The target is an HTH gntR-type domain-containing protein from Actinomycetes.

Target sequence: MLELILDGVVSPGERLTIDALAKRLRLSPTPVREALVQLERTGLVTREALKGYRVAPPLDRQQIEELFDARLVLETSAAERASAHTLELMDPLVRAEDQHAILGDRVIRAAAVGDVPVAVFREYFDADWAFHRVIFENCGNRFLLDLSESLSAHVHRMRQAVLRNHNDVAEALVEHGRIVSAFRSGVPGAATEAMRAHVLNVRSRAVDDASGDSGHDSGGEPVVAGSSL

Starting nanobody, numbered sequentially along the chain: QVQLVESGGGLVQAGGSLRLSCAASGFPFEVKNMYWYRQAPGKEREWVAAITTTIPRAEYADSVKGRFTISRDNAKNTVYLQMNSLKPEDTAVYYCYVYNNDSYWGQGTQVTVSA

Predicted starting complex, target first:
């Protein structure tokens, strides 16, 4: 189901029924029903009358900005609190960074020569959020961790709107590395500011992508980077 | 400007070895994953090897595992591909690649493996 939305086979706003979708996918109704329940929990579909579902529309610009306002509040607070727990934090954080880098590498190398499979993007985005989750798990506040689960569902929905654009991947790898270095440095406030910078950069990229053609091929064209070294 | 310059290609007999180099400039090399691709005549360009930055990890296409080794020298902004036990099917133009806000390719270096 998620892969179909990511591939653009199931359109935003489309009404789905279990029976019609099972027929399209050549599946029995039971696994389709289970998938729709999980997608409803994550906000990718909404239940409608007569046991139907509707694919959530893409987030518009205002909704993306509101999501990032919430991310700024929660994620910078979690990073600040996790700075007091670096002994417990650092090993799982570095492992999550490593997994994110492995899967980001697979996206980049596939994108260099063709279309990236939906499953590869999905695994990448799961690893990307898993990095953030480690910070919430180690911030010393279970209620911030609980709120992060609700936040995760909305972040996934936003990524649905930008999934066919891989511009974010290489930048996110660099930004996660800066967050890890900031935690390791022990400098007060460094991790909070590295997370703030990362979330604001992702916001900027997400707003730009929402304005553009989501089906655009990113191959081959030379582009001068905005910074010189 | 981002620049990638490959070198080290040439003609070699099957079973031989070559080491390719890719000199990089114009981007923060030490924080970017680096890649080797190749393109044989009449075929599509294919990924060969990758090396990451944060925890250095090398990954390889199945066709070259155990024969090729990718490495990097961040002090020299250079990526290497050590190619051992070369086979005629390794004959291709080899390209260095990086993604830095866009895709950048080197001009390529020819590797020819004679039977």
């Amino acid at each position: 189901m998620l892969e179909l939305i990511l591939d653009g086979v199931v359109s935003p706003g489309e009404r789905l029924t279990i029976d019609a979708l099972a027929k399209r996918l050549r599946l029995s109704p039971t696994p389709v029903r289970e998938a729709l329940v999980q997608l409803e929990r994550t906000g990718l579909v909404t239940r409608e009358a007569l046991k139907g579902y509707r694919v959530a529309p893409p987030l518009d610009r205002q909704q993306i900005e509101e999501l990032f306002d919430a991310r700024l509040v929660l994620e910078t607070s979690a990073a600040e609190r996790a700075s007091a727990h670096t002994l417990e934090l650092m090993d799982p954080l570095v492992r999550a960074e490593d997994q994110h880098a492995i899967l980001g590498d697979r996206v980049i190398r596939a994108a260099a020569v063709g279309d990236v499979p939906v499953a590869v993007f999905r695994e990448y985005f799961d690893a990307d959020w898993a990095f953030h989750r480690v910070i919430f798990e180690n911030c010393g506040n279970r209620f911030l961790l609980d709120l992060s689960e609700s936040l995760s569902a909305h972040v996934h929905r936003m990524r649905q709107a930008v999934l066919r654009n891989h511009n974010d991947v290489a930048e996110a790898l660099v930004e996660h590395g800066r967050i890890v270095s900031a935690f390791r440095s022990g400098v007060p406030g460094a991790a909070t500011e590295a997370m703030r910078a990362h979330v604001l950069n992702v916001r900027s990229r997400a707003v730009d992508d929402a304005s553009g053609d989501s089906g655009h091929d990113s191959g081959g064209e030379p582009v001068v980077a905005g910074s010189s070294l | 400007q981002v620049q990638l310059v490959e070198s080290g290609g040439g003609l070699v007999q099957a079973g031989g070895s070559l080491r390719l180099s890719c000199a990089a400039s114009g981007f923060p090399f030490e924080v970017k994953n680096m890649y080797w691709y190749r393109q044989a005549p009449g075929k599509e360009r294919e990924w060969v090897a990758a090396i990451t930055t944060t925890i250095p990890r090398a990954e390889y296409a199945d066709s070259v595992k155990g024969r090729f080794t990718i490495s990097r020298d961040n002090a020299k902004n250079t990526v290497y591909l050590q190619m051992n036990s070369l086979k005629p099917e390794d004959t291709a133009v080899y390209y260095c690649y990086v993604y830095n806000n866009d895709s950048y390719w080197g001009q390529g270096t020819q590797v020819t493996v004679s039977a």

All structures and effects described here are predicted by computation, and none has been measured experimentally.

## Design 1: Y35N and Y97S

Combining Y35N and Y97S is predicted to be severely damaging. In the starting nanobody, our first reference, Tyr35 of CDR1 hydrogen-bonds to target Asp105 and lies against Ile108 and Arg109, while Tyr97 of CDR3 covers target Ala112. The variant has no reliable binding mode, plausibly because small polar side chains cannot fill the space left by two rings.

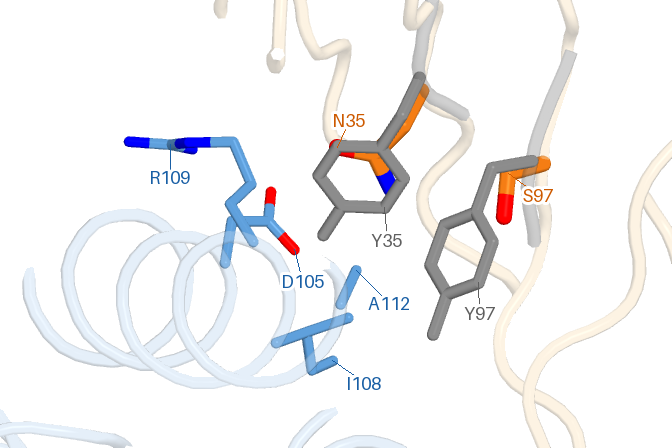
Y35N and Y97S near target Asp105, Ile108, Arg109 and Ala112, with old side chains gray, new ones orange and target residues blue. These views use one predicted model apiece and draw its polar contacts as dashes; the text goes by what most predictions agree on, which may be fewer bonds.

## Design 2: F27Y and Y35F

F27Y with Y35F is also predicted to do severe damage. Phe27 of CDR1 has no persistent target contact. Phe35 retains a ring but lacks the hydroxyl that can bond to target Asp105. That loss may explain why no dependable complex emerges, although F27Y could contribute.

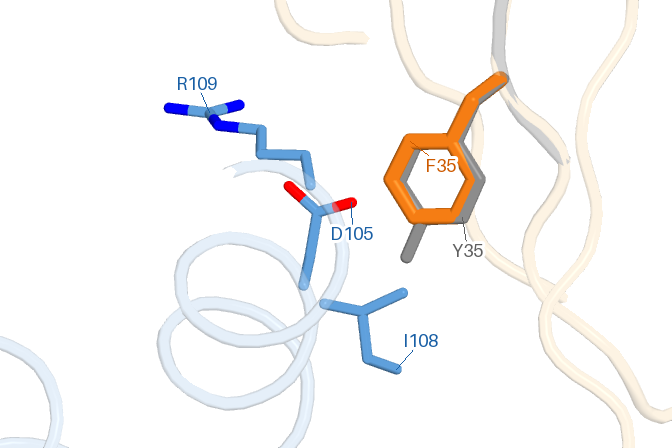
Y35F laid onto the reference pose, with target Asp105, Ile108 and Arg109.

## Design 3: E59Y

On its own, E59Y is predicted to be highly damaging. Glu59 of CDR2 forms a salt bridge with target Arg109, whereas the tyrosine variant cannot be docked convincingly. Either the lost charge or the added bulk could be responsible.

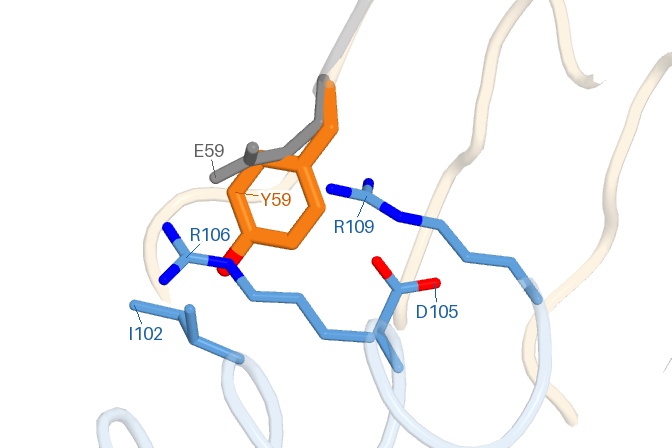
E59Y laid onto the reference pose, with target Ile102, Asp105, Arg106 and Arg109.

## Design 4: P28E and E59M

The prediction for P28E with E59M is again strongly damaging, and the binding mode is unresolved. Pro28 of CDR1 has no lasting target contact. Methionine is more flexible than tyrosine but equally unable to form a salt bridge with target Arg109, suggesting that charge at position 59 helps this reference. Removing the proline may also disturb CDR1.

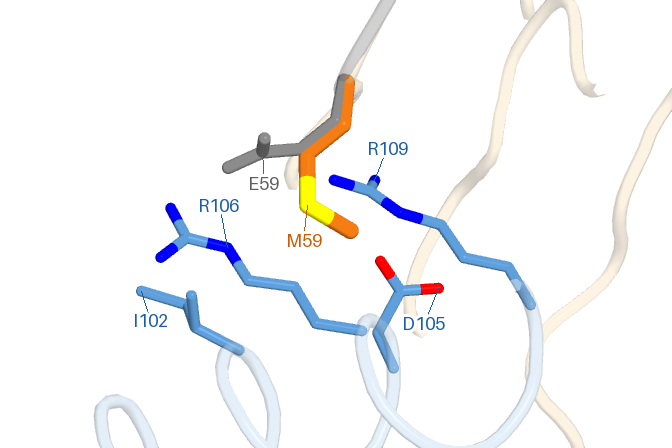
E59M laid onto the reference pose, with target Ile102, Asp105, Arg106 and Arg109.

## Design 5: Y97F and N100K

Two CDR3 substitutions, Y97F and N100K, are together predicted to be very damaging. Phenylalanine could in principle cover target Ala112 as Tyr97 does, and the nanobody's Asn100 has no stable partner. The contacts therefore do not explain why this variant lacks a reliable pose.

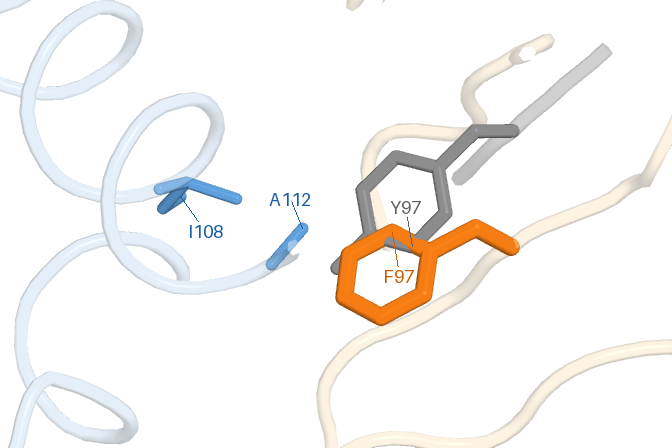
Y97F beside target Ile108 and Ala112.

## Design 6: T54R and S103N

T54R plus S103N is predicted to be damaging, though less so than the preceding designs. Thr54 of CDR2 rests against target Glu97, while Ser103 of CDR3 makes no consistent contact. Arginine might pair with that glutamate, but it is much longer than threonine, and the model is too uncertain to support such an interaction.

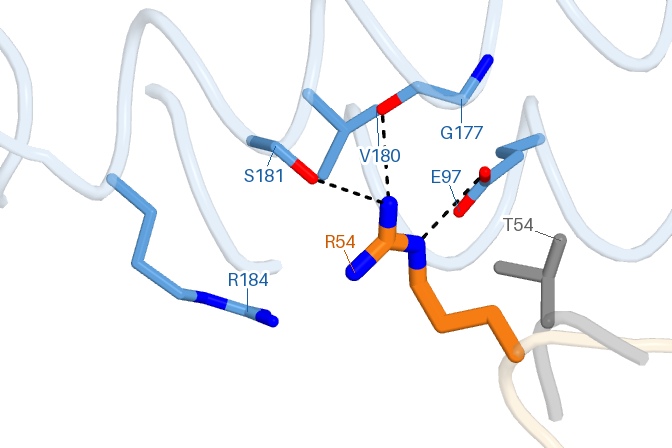
T54R with target Glu97, Gly177, Val180, Ser181 and Arg184.

## Design 7: I55G

I55G is predicted to be tolerated, performing about as well as the reference. Glycine gives up the contact between Ile55 of CDR2 and target Asp98, and the nanobody's Tyr99 stops packing against target Asn167. A hydrocarbon side chain beside a carboxylate probably contributes little. With no clear gain, the substitution is not kept.

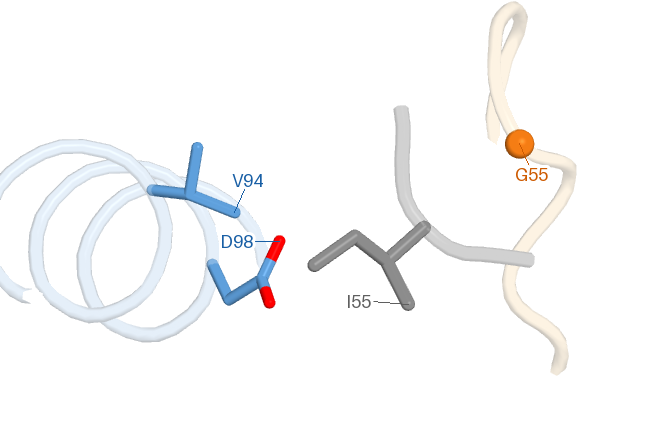
I55G near target Val94 and Asp98.

## Design 8: N33H

The CDR1 substitution N33H is predicted to be advantageous. Asn33 only grazes target Asp105 and Leu173, whereas His33 packs against Ala101 and Asp105 and hydrogen-bonds to the latter. The larger imidazole appears to close a gap while supplying a polar partner for the carboxylate. This design becomes the reference.

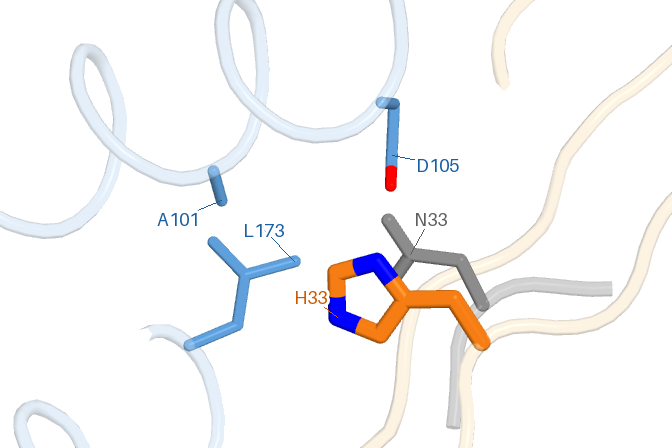
N33H among target Ala101, Asp105 and Leu173.

## Design 9: Y99L and N101R

Introducing Y99L and N101R into CDR3 is predicted to be advantageous as well. Leu99 gives up the tyrosine's hydrogen bond and packing with target Asn167, but keeps Ala170 and gains Ile108, a good hydrophobic match. Arg101 lies against target Glu171, which Asn101 scarcely reached. Either substitution could account for the gain.

The salt bridge from the nanobody's Glu59 to target Arg109 disappears, so it seems dispensable in this setting. Both substitutions join His33 in the new reference.

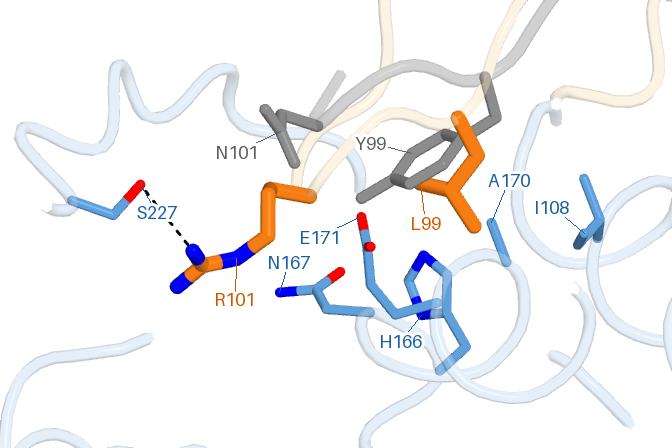
Y99L and N101R with target Ile108, His166, Asn167, Ala170 and Glu171.

## Design 10: Y35W and Y104D

Y35W together with Y104D is predicted to be severely damaging, with no well-defined complex. Tryptophan may be too broad for the place Tyr35 occupies against target Asp105, Ile108 and Arg109, and its hydrogen-bond donor is positioned differently. Tyr104 of CDR3 has no regular target contact, but replacing it could affect the loop.

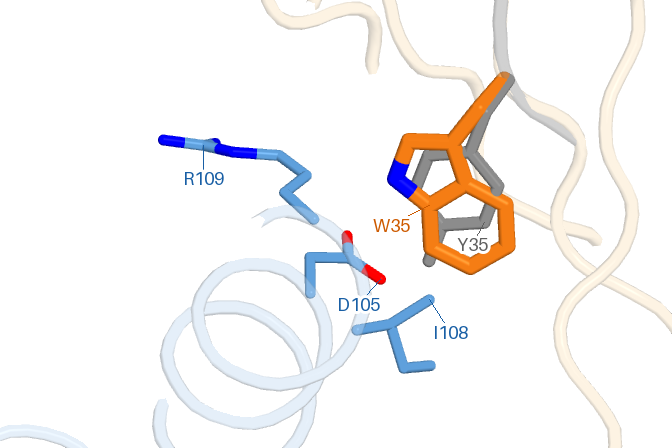
Y35W laid onto the reference pose, with target Asp105, Ile108 and Arg109.

## Design 11: Y35L and Y97E

For Y35L with Y97E, the predicted effect is heavily damaging and the pose uncertain. Leu35 cannot reproduce the side-chain hydrogen bond to target Asp105, and Glu97 puts a charge where a ring covered the nonpolar target Ala112. Every replacement so far at these positions has fared poorly, although none was made alone.

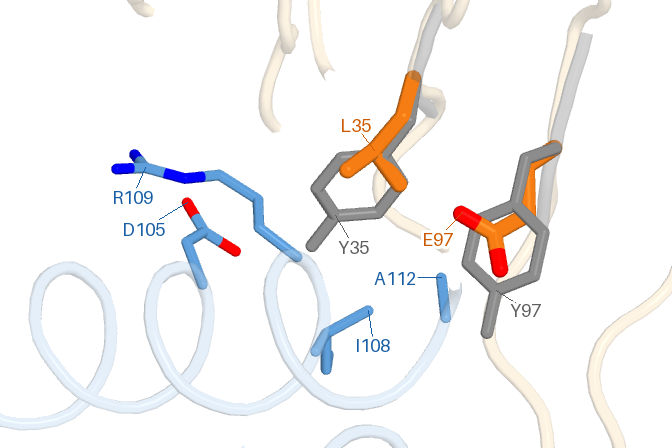
Y35L and Y97E laid onto the reference pose, with target Asp105, Ile108, Arg109 and Ala112.

## Design 12: V31Y and R101L

Pairing V31Y with R101L is predicted to be highly damaging. Val31 of CDR1 makes a compact hydrophobic contact with target Val174, which tyrosine could crowd. Leu101 removes the positive charge beside target Glu171. Without a credible model of the complex, both explanations remain tentative.

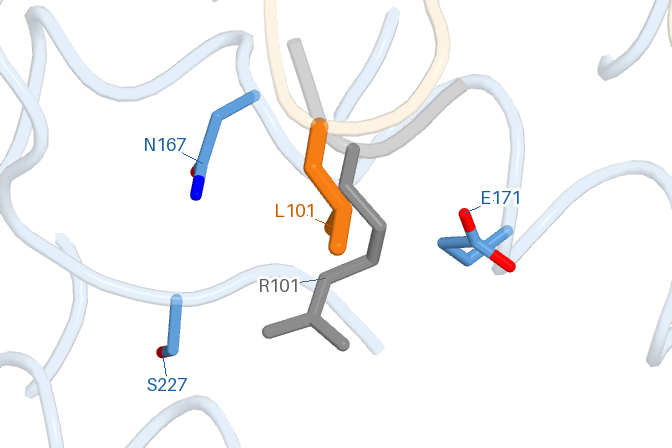
R101L near target Asn167 and Glu171.

## Design 13: K32N and R101S

K32N and R101S are jointly predicted to be very damaging. Lys32 of CDR1 forms a salt bridge with target Glu171, but Asn32 has no sustained contact, and Ser101 only brushes target Asn167 and Glu171.

The nanobody shifts: its Thr54 gains packing and a hydrogen bond with target Glu97, its Ile55 meets target Val94, and its Trp105 leaves target Val113. The new contacts apparently cannot compensate for shortening both side chains that held target Glu171.

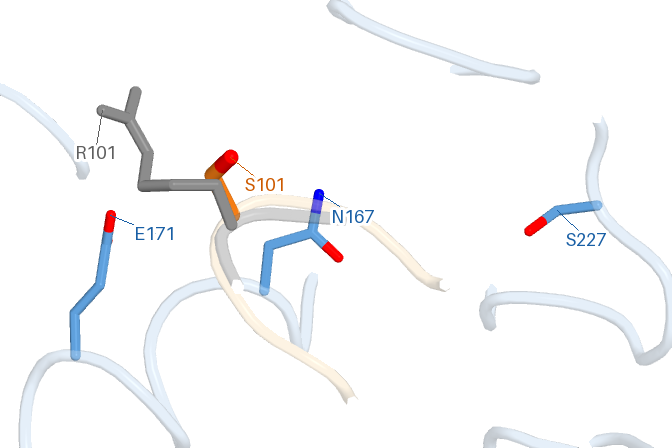
R101S near target Asn167 and Glu171.

## Design 14: R57V

The single substitution R57V is predicted to be strongly damaging. Arg57 of CDR2 forms a salt bridge with target Asp98 and packs against Ile102, while valine maintains neither contact. Length and positive charge thus seem valuable beside this aspartate, whereas the contact made there by the nanobody's Ile55 was expendable.

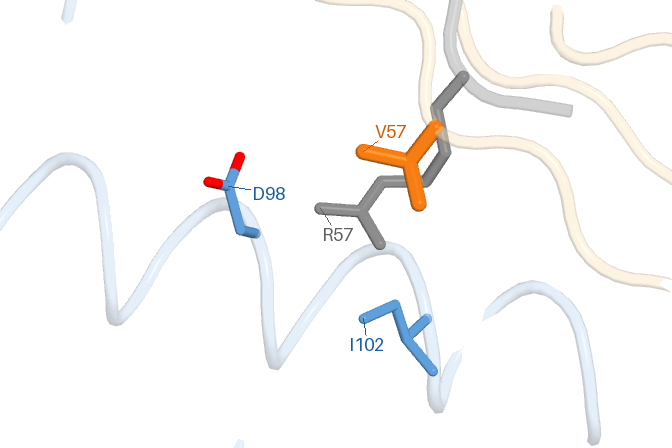
R57V with target Asp98 and Ile102.

## Design 15: N100L and D102T

In CDR3, N100L with D102T is predicted to be damaging. Position 100 trades a marginal contact with target Glu171 for one with Asn167, and position 102 loses a faint contact with target Val223. Framework Trp105 also separates from target Val113. These small changes explain little, though the loop may be less well positioned.

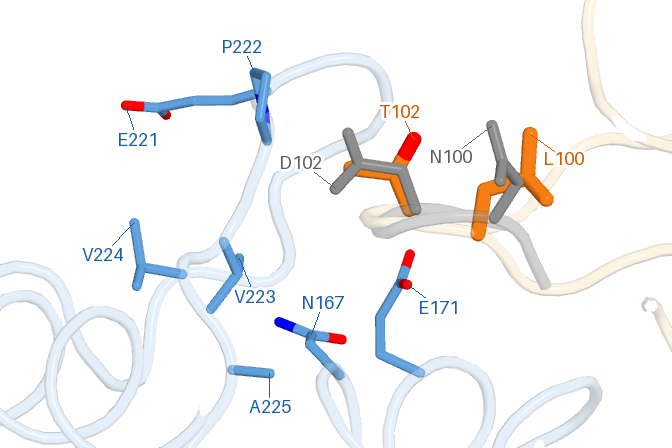
N100L and D102T with target Asn167, Glu171 and the segment from Glu221 to Ala225.

## Design 16: K32Q and R101I

Severe damage is predicted for K32Q with R101I, and no trustworthy pose is found. As in design 13, both positive charges facing target Glu171 are removed. Glutamine and isoleucine are larger than asparagine and serine, yet this modest extra size does not appear to make up for the loss.

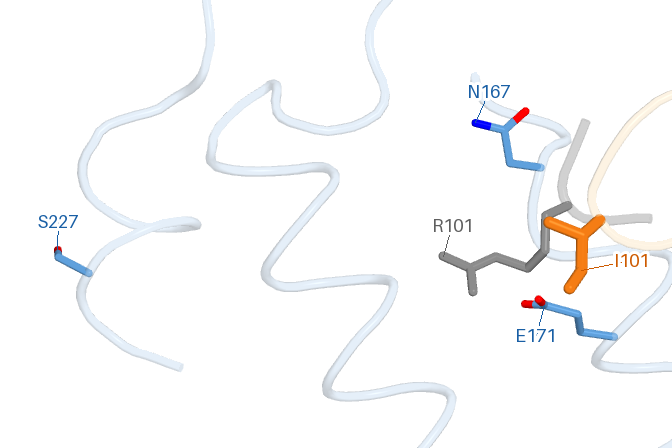
R101I near target Asn167 and Glu171.

## Design 17: K32Y and L99M

K32Y combined with L99M is predicted to be advantageous. Tyr32 replaces the lysine's salt bridge to target Glu171 with a hydrogen bond, and its ring packs against Ala170, Glu171 and Val174. Met99 keeps target Ile108 and exchanges Ala170 for His166. The nanobody's Arg101 also gains a salt bridge with target Asp209.

Position 32 therefore need not be charged, at least with Arg101 present and a ring supplying extra packing. The separate contributions are unknown, and both substitutions enter the reference.

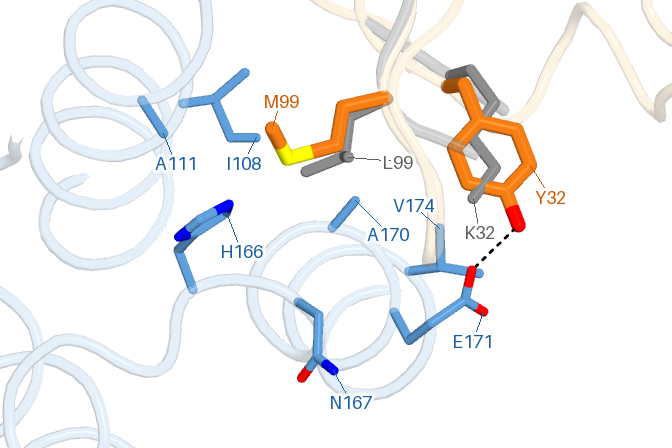
K32Y and L99M with target Ile108, His166, Ala170, Glu171 and Val174.

## The resulting nanobody

Design 17 is the best overall, with a confidently modelled interface and a large predicted advantage over the start. It carries K32Y, N33H, Y99M and N101R.

Final sequence: QVQLVESGGGLVQAGGSLRLSCAASGFPFEVYHMYWYRQAPGKEREWVAAITTTIPRAEYADSVKGRFTISRDNAKNTVYLQMNSLKPEDTAVYYCYVMNRDSYWGQGTQVTVSA

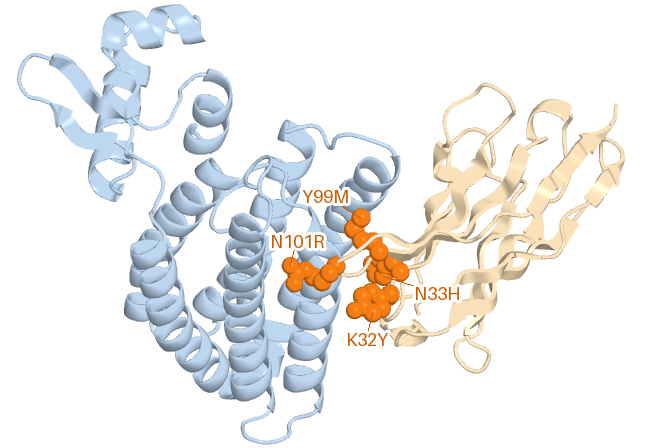
The final complex, with the target pale blue, the nanobody pale orange and side chains that differ from the start as orange spheres.

## What the target favors

Along the target helix bearing Asp98 to Val113, the predictions favor a long, positive side chain at nanobody position 57 for Asp98, and hydrogen-bonding rings, His33 and Tyr35, for Asp105. The nanobody's Tyr97 and framework Tyr37, Arg45, Trp47 and Trp105 cover target Arg109, Ala112 and Val113, with Tyr37 also bonding to the Arg109 backbone. Of these five, only Tyr97 was varied.

Around target His166 to Val174, the predictions favor a compact hydrophobic residue at nanobody position 31, tyrosine at 32, and an aliphatic side chain such as methionine at 99 that also reaches target Ile108. Arg101 contacts target Asn167, Glu171 and Asp209, although it lies close to the like charge of target Arg205.

The models argue against shortening the nanobody's Arg57 and, from paired substitutions only, against replacing its Tyr35, Tyr97 or Arg101. Glu59 is also best retained, since replacing it was damaging early on, even though its salt bridge later disappears. The side chain at position 55 appears dispensable.